User: The target is a nuclear transport factor 2 family protein: MTTDTTTTTTPAVDTSVVDAYLATWNETDPAARAELIERSLGADLWYRDPMLEADGLEAYDAMIAAVQAQFPGLVMRRTSDVDAHRDLVRFTWALDAPGAEPTIAGLDVAKFDADGRLHRIIGFVGEDVPGR

The starting design is a 93-residue minibinder: MKIEKGFSAEIRSNLRYVIAKYKLYKYAKKTGNFDPKLFKLIFDPKEAFEKLKKLLENPKIKKFFKENPEILEAFIDFFKDSKDAEEIKKLLE

Predicted starting complex, target first:
Amino acid sequence: MTTDTTTTTTPAVDTSVVDAYLATWNETDPAARAELIERSLGADLWYRDPMLEADGLEAYDAMIAAVQAQFPGLVMRRTSDVDAHRDLVRFTWALDAPGAEPTIAGLDVAKFDADGRLHRIIGFVGEDVPGR
Amino acid sequence: MKIEKGFSAEIRSNLRYVIAKYKLYKYAKKTGNFDPKLFKLIFDPKEAFEKLKKLLENPKIKKFFKENPEILEAFIDFFKDSKDAEEIKKLLE
């Protein structure tokens, strides 16, 4: 009875879009990453987390490239189901390397645009954020 | 690392930010891929310094950093060849 199983939540959320977004953090080939970005993110993207910000896809791609160059080998992975209502999603993530410390963990809230792409992404970082 | 529940939401958020930066710095140094110019492009050193300065004004937070000295040592090491490093050292006195 205390499980998080929701009996009938039916928002029209395509979780493949969320996973395509998360994959942009892992894809090191610029052309392949550009395809993931086009699939998952809207041109008017507004991205904010405690450390980084990007407005639009060019700034976002440059941000990802800079992070990958400084921290090679870290892998972004989703650590929760995607929780959704209306055009909003919430999920937790971890950024770590297999068998290595430290792990960075957090939670994102994001919004789909009318074309089914994420165009507002708000990240929170910390091991003690809810949902971890 | 454990953040006390009695701290304000702003203080807890700033501590999470500092801890995350420390973890990323430690990873970059361990892997041998650390480039201080590239790292500074990802992390705004002025923003990091201002958050740390604000945190260190609180005696309970100074105690947290004294109990976890590796965090401040990493920030001092990162800033050691800049004006920011001198300012951080003064904050620890």
């Amino acid at each position: 009875m205390t499980t998080d199983t929701t009996t009938t939540t039916t928002p029209a959320v395509d979780t493949s879009v969320v996973d395509a977004y998360l994959a942009t953090w892992n894809e090191t080939d610029p052309a392949a990453r550009a395809e993931l970005i086009e699939r998952s993110l809207g041109a008017d993207l507004w991205y904010r987390d405690p450390m980084l910000e990007a407005d639009g896809l060019e700034a976002y791609d440059a941000m990802i490239a800079a992070v990958q160059a400084q921290f090679p080998g870290l892998v972004m992975r989703r650590t929760s189901d995607v929780d959704a209502h209306r055009d909003l999603v919430r999920f937790t993530w971890a950024l770590d390397a297999p068998g290595a410390e430290p792990t960075i963990a957090g939670l994102d809230v994001a919004k789909f645009d009318a074309d089914g792409r994420l165009h507002r992404i708000i990240g929170f970082v910390g091991e003690d954020v809810p949902g971890r | 690392m454990k953040i006390e529940k009695g701290f304000s939401a702003e203080i807890r958020s700033n501590l999470r930010y500092v801890i995350a930066k420390y973890k990323l710095y430690k990873y970059a140094k361990k892997t041998g891929n650390f480039d201080p110019k590239l790292f500074k492009l990802i992390f705004d050193p002025k923003e990091a310094f201002e958050k740390l300065k604000k945190l260190l004004e609180n005696p309970k937070i100074k105690k947290f950093f004294k109990e976890n000295p590796e965090i401040l040592e990493a920030f001092i090491d990162f800033f050691k060849d800049s004006k920011d490093a001198e300012e951080i050292k003064k904050l620890l006195e």

How does it sit on the target?

Expert: All structures and outcomes here are computed, with no affinity measurements behind them. The binder's first two helices gather around the target's M51 and F71. From helix 1, A20, K21 and L24 meet M51, while L24, Y27 and A28 meet F71. Helix 2 adds L38, F39 and I42 around target Q70, and F43, just past it, touches both M51 and F71. Binder R16 and K23 form salt bridges with target D128 and E127, respectively.

User: What happens with E to F at position 4 and A to S at position 48 of the binder?

Expert: That mutant is a large predicted loss. Neither E4, in a loop, nor A48, in helix 3, keeps contact with the target, yet the mutant has no reliable placement. The contacts don't explain why. The start remains the working design.

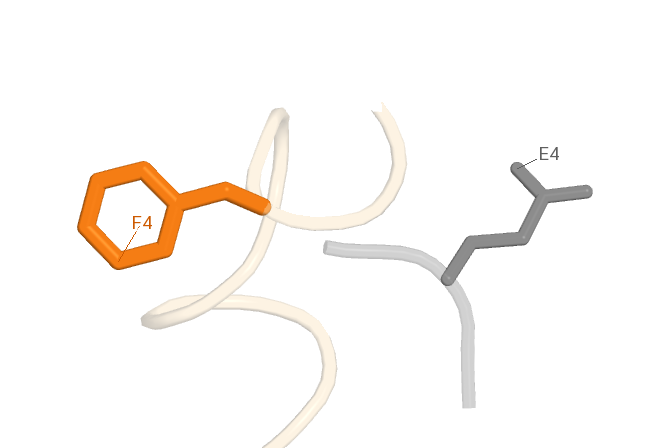
E to F at position 4, with no target residue near enough to draw; close-ups show old side chains in gray, new ones in orange and target residues in blue. Only one of the repeated predictions is pictured each time, with dashes for its possible hydrogen bonds; the text goes by what most predictions agree on, which may be fewer bonds.

User: How about L to M at position 24, K to R at 26, Y to F at 27 and A to M at 28?

Expert: These helix 1 edits bring a large predicted loss. Binder L24, Y27 and A28 all lie against target F71, and Y27 hydrogen-bonds to the backbone of target P72. Removing its hydroxyl or crowding position 28 could spoil that fit, but the mutant's position is too uncertain to tell.

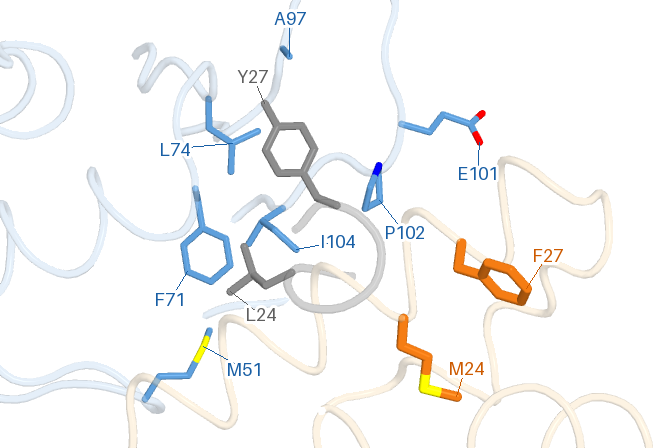
Y to F at position 27 and L to M at 24, with target residues including M51, F71, L74 and I104.

User: And K to V at position 23, I to V at 42 and F to V at 43?

Expert: A loss is predicted. Binder V23 keeps target I104 but gives up P102, the E127 salt bridge and a hydrogen bond to the T103 backbone. Binder V42 reaches only target F71, and V43 has no lasting contact. Although binder Y27 picks up target A97, the shorter side chains probably leave the interface underfilled.

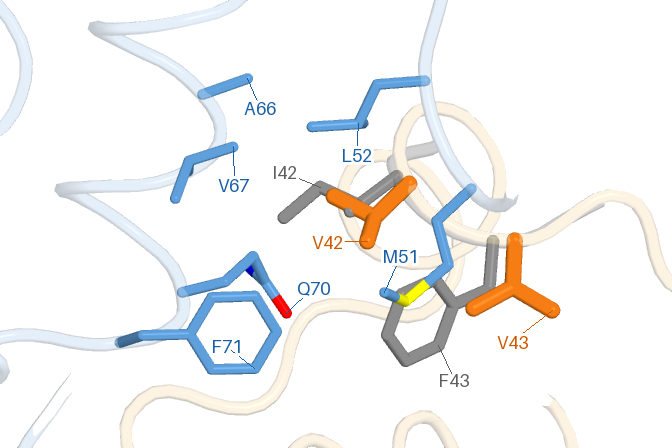
I to V at position 42 and F to V at 43, with target M51, L52, A66, V67, Q70 and F71.

User: What about E to F at position 4 with L to A at 92?

Expert: The predicted loss is large, and no bound arrangement is clear. Neither original residue holds onto the target. Trimming L92 might loosen helix 6 within the binder, but that is conjecture.

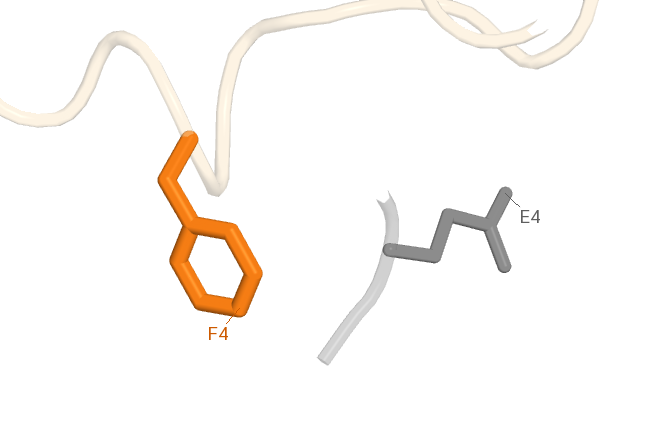
E to F at position 4, with no target residue in drawing range.

User: Suppose the edits are K to N at position 23 and Y to N at 27?

Expert: Together they give a large predicted loss, with no dependable placement. Asparagine is probably too short to replace the lysine's reach to target T103 and E127. It also lacks the charge, and has no ring to lay against target F71 and L74 as the tyrosine does.

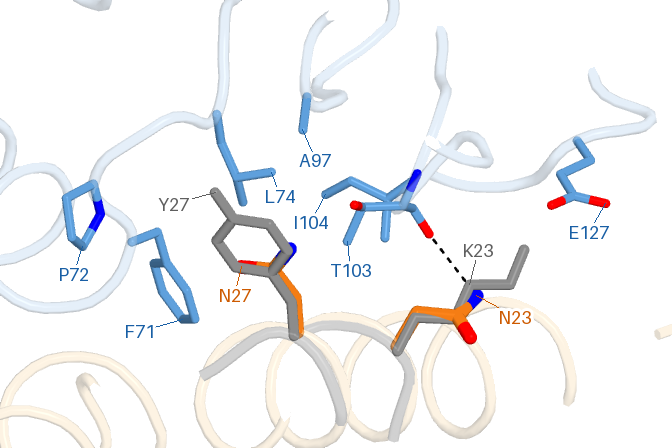
Y to N at position 27 and K to N at 23, with target residues including F71, P72, T103 and E127.

User: What of E to F at position 4, K to E at 30, N to T at 33 and E to I at 47?

Expert: This is a large predicted loss. In the working design, loop residue N33 rests on target P72, K30 grazes target E101, and the other two make no regular contact. Branched threonine might disturb the loop, but the mutant's contacts are unresolved.

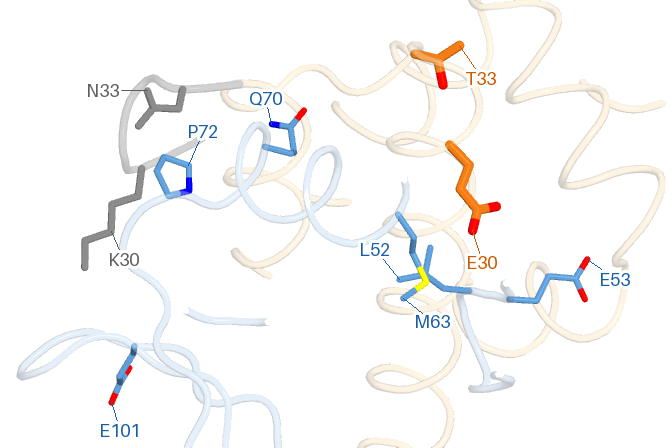
N to T at position 33 and K to E at 30, with target residues including Q70, P72 and E101.

User: And K to H at position 26, A to L at 28, D to E at 35 and L to R at 38?

Expert: The mutant shows a predicted loss and cannot be placed with confidence. Originally, A28 sits against target F71 and L38 against target A69 and Q70, while D35 only brushes Q70 and K26 has no stable partner. Bulk at 28 or charge at 38 may fit poorly.

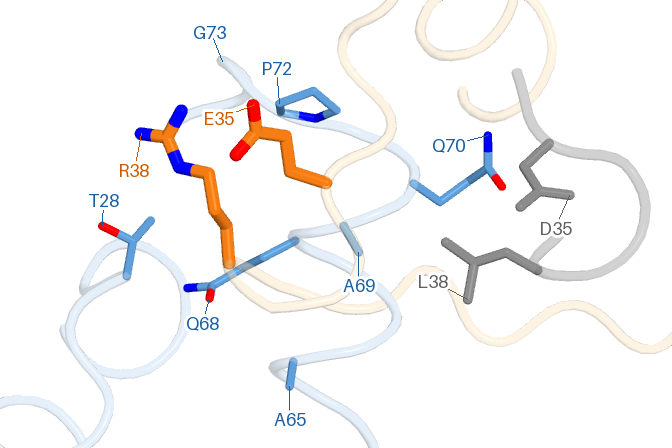
L to R at position 38 and D to E at 35, with target residues including A69, Q70 and P72.

User: What about K to V at position 21 and F to Y at 78?

Expert: A large predicted gain makes this the working design. Position 21, in helix 1, loses its contact with target M51, and position 78, in helix 5, stays outside the interface. Elsewhere, binder D35 gains a backbone hydrogen bond to target Q70, while I42 lets go of target A66. The benefit may be indirect, and neither edit can be credited alone.

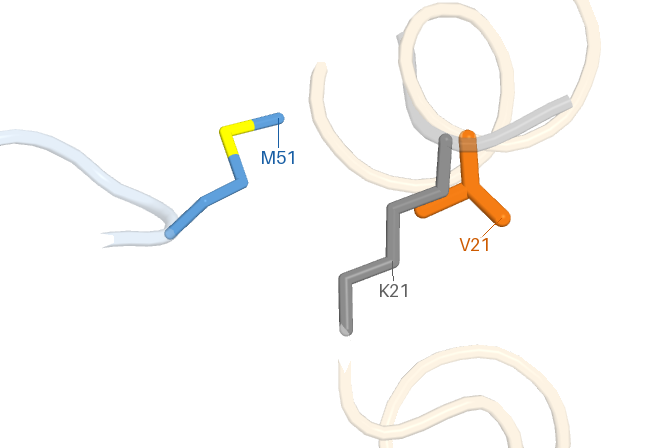
K to V at position 21, with target M51.

User: From there, what do E to F at position 4, N to T at 33, E to K at 57 and E to K at 93 do?

Expert: They produce a large predicted loss and leave the binding geometry uncertain. Of the four, only N33 engages the target in the working design, touching P72 and making a backbone hydrogen bond to Q70. Disturbing that loop is one possible cause.

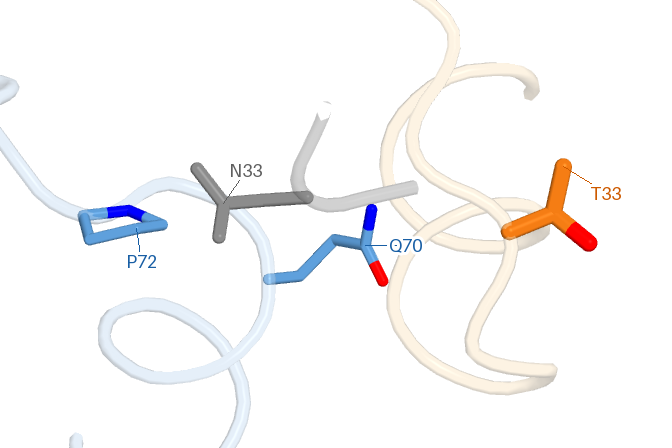
N to T at position 33, with target Q70 and P72.

User: How about Y to Q at position 17, L to I at 24, L to Y at 38 and I to R at 42?

Expert: The prediction is a large loss. Binder R42 meets target M51, L52 and E53, abandoning V67, Q70 and F71. Position 17 loses target M51, position 24 gains it, and position 38 trades target A69 for A66. Binder A28 and F43 also leave F71, and F39 loses its backbone hydrogen bond to Q70. A long, charged side chain at 42 may pull the binder off this largely nonpolar patch.

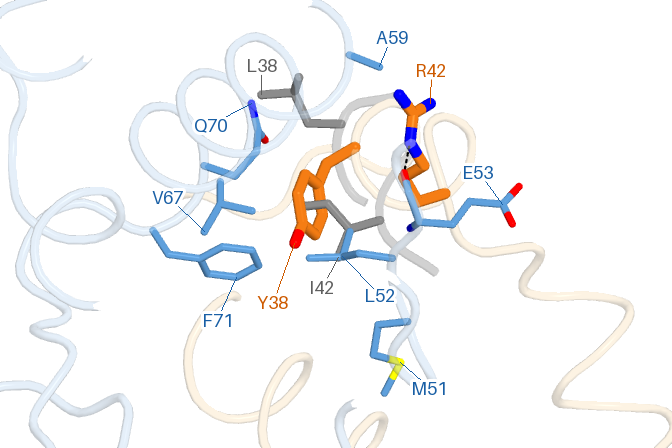
I to R at position 42 and L to Y at 38, with target residues including L52, E53, Q70 and F71.

User: And A to F at position 20 with I to Y at 42?

Expert: Predicted binding is essentially unchanged, so the working design stays. In helix 1, F20 presses against target P50, M51, I104 and V125, where alanine hardly reaches, and Y42 swaps target V67 for M51. Binder Y27 adds packing against target P72, but R16 loses target V125 and V129, and Y17 loses P50. The changes appear to cancel.

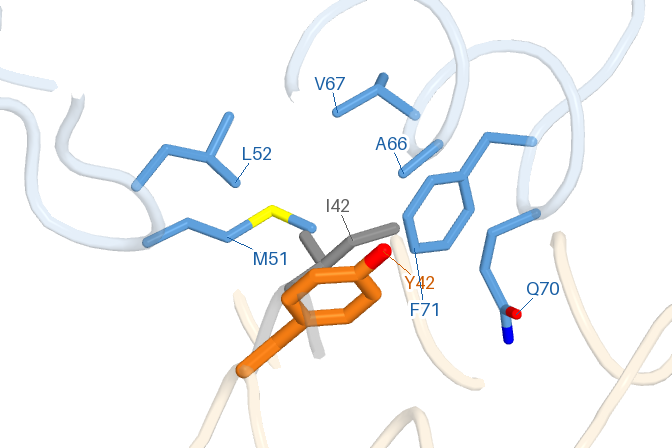
I to Y at position 42, with target M51, L52, A66, V67, Q70 and F71.

User: What about Y to W at position 17, L to E at 24, D to E at 35 and I to W at 42?

Expert: A large predicted loss follows, with no trustworthy placement. Glutamate at 24 would put a charge where leucine meets the nonpolar target residues F71 and I104. Tryptophan may also be too bulky for the spot I42 fills among target L52, V67 and F71.

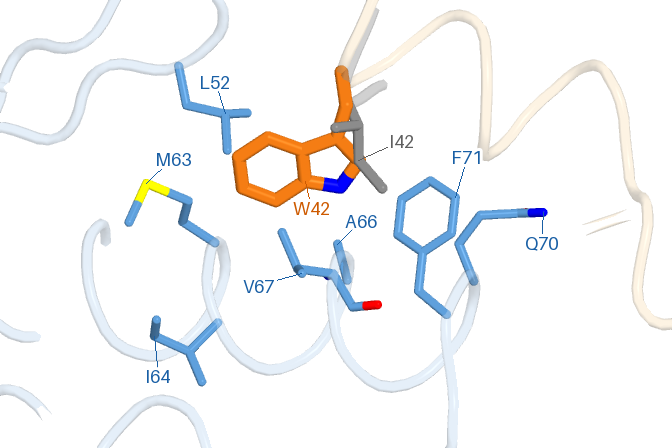
I to W at position 42, with target residues including L52, V67, Q70 and F71.

User: What comes of K to R at position 26, K to E at 30, K to G at 80 and S to E at 82?

Expert: This mutant is a predicted gain and becomes the working design. None of these positions keeps contact with the target, before or after. Binder Y27 adds packing against target P72 and I42 regains target A66, while K23 loses its hydrogen bond to target T103. Altered surface charge or a more flexible loop at 80 might help, but the contacts give no clear reason.

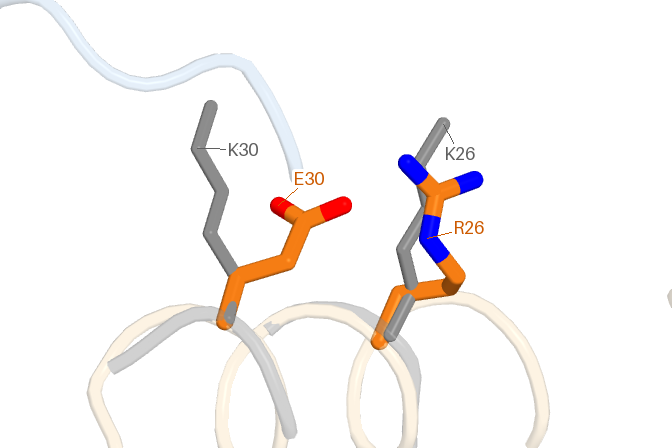
K to R at position 26 and K to E at 30, with no target residue near enough to show.

User: And N to T at position 33 with K to E at 37?

Expert: The pair causes a large predicted loss, and the mutant's placement is unclear. Binder N33 lies against target P72, whereas K37, in helix 2, has no lasting contact. Suspicion falls on the threonine, though it never appears alone.

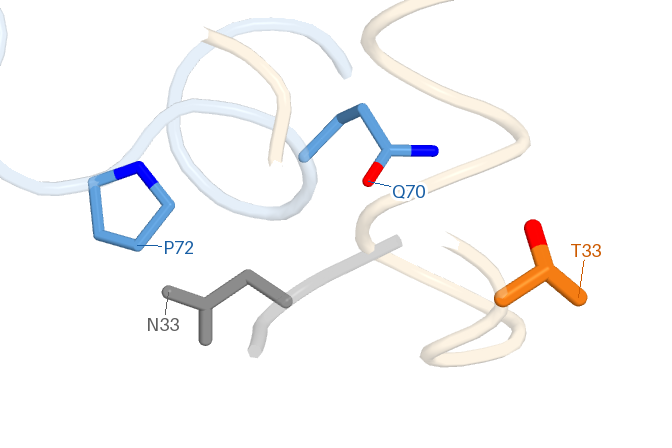
N to T at position 33, beside target Q70 and P72.

User: How do E to F at position 4 and L to A at 92 fare on this working design?

Expert: Again the predicted loss is large, with no convincing bound arrangement. Both original residues are still outside the interface, so target contacts offer no explanation.

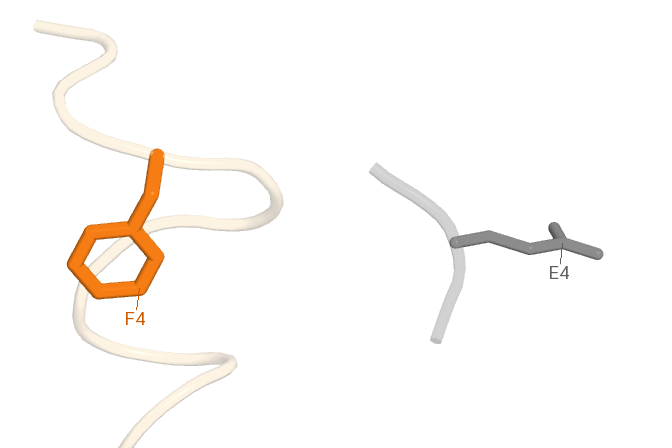
E to F at position 4, with no target residue close enough to appear.

User: What about L to K at position 41, A to S at 48 and E to N at 57?

Expert: These yield a predicted gain and are kept. In helix 2, K41 just brushes target L52, where leucine has no regular contact, and the two helix 3 positions stay off the target. Binder K23 recovers its hydrogen bond to the target's T103 backbone, and I42 gains contact with target F71, which suggests better seating.

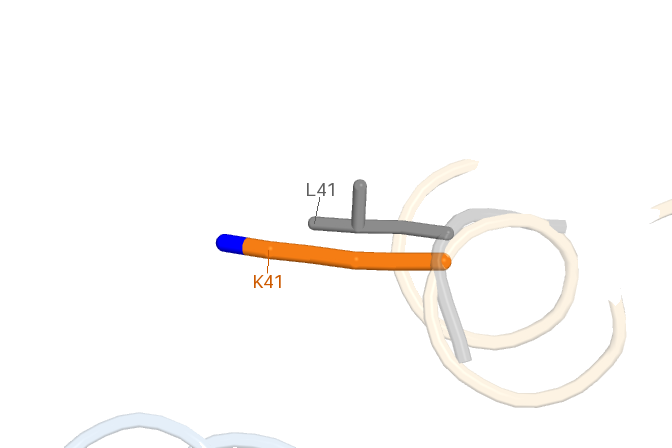
L to K at position 41, with no target residue near enough to draw.

User: Which design is best overall?

Expert: The current working design, a large predicted gain over the start, with a confidently modelled interface: MKIEKGFSAEIRSNLRYVIAVYKLYRYAKETGNFDPKLFKKIFDPKESFEKLKKLLNNPKIKKFFKENPEILEAFIDYFGDEKDAEEIKKLLE

It carries V21, R26, E30, K41, S48, N57, Y78, G80 and E82, none of which does more than graze the target.

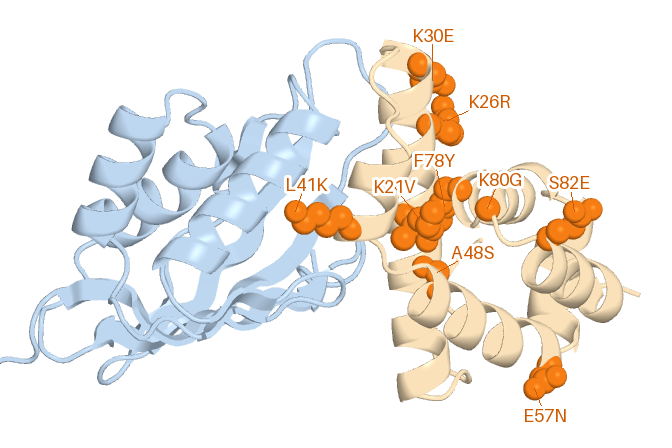
The final complex, with the target in pale blue, the binder in pale orange and side chains that differ from the start as orange spheres.

User: So what does this target want from a binder?

Expert: The predictions favor close-fitting, largely nonpolar cover for target F71, M51 and their neighbours. On the binder, that means aromatic rings at 17, 27, 39 and 43, aliphatic side chains at 24, 38 and 42, and a small alanine at 28. Around this core, they favor positive R16 and K23 opposite target D128 and E127, tyrosine at 27 to hydrogen-bond with target P72, and the N33 and D35 loop against target P72 and Q70.

Mutants that shrink 23, 27, 42 or 43, put charge at 24, 38 or 42, or carry F4 or T33 all show predicted losses, though each of those edits comes with others. Adding rings at 20 and 42 brings no net benefit. The predictions favor preserving the core and its polar rim while varying the positions around them.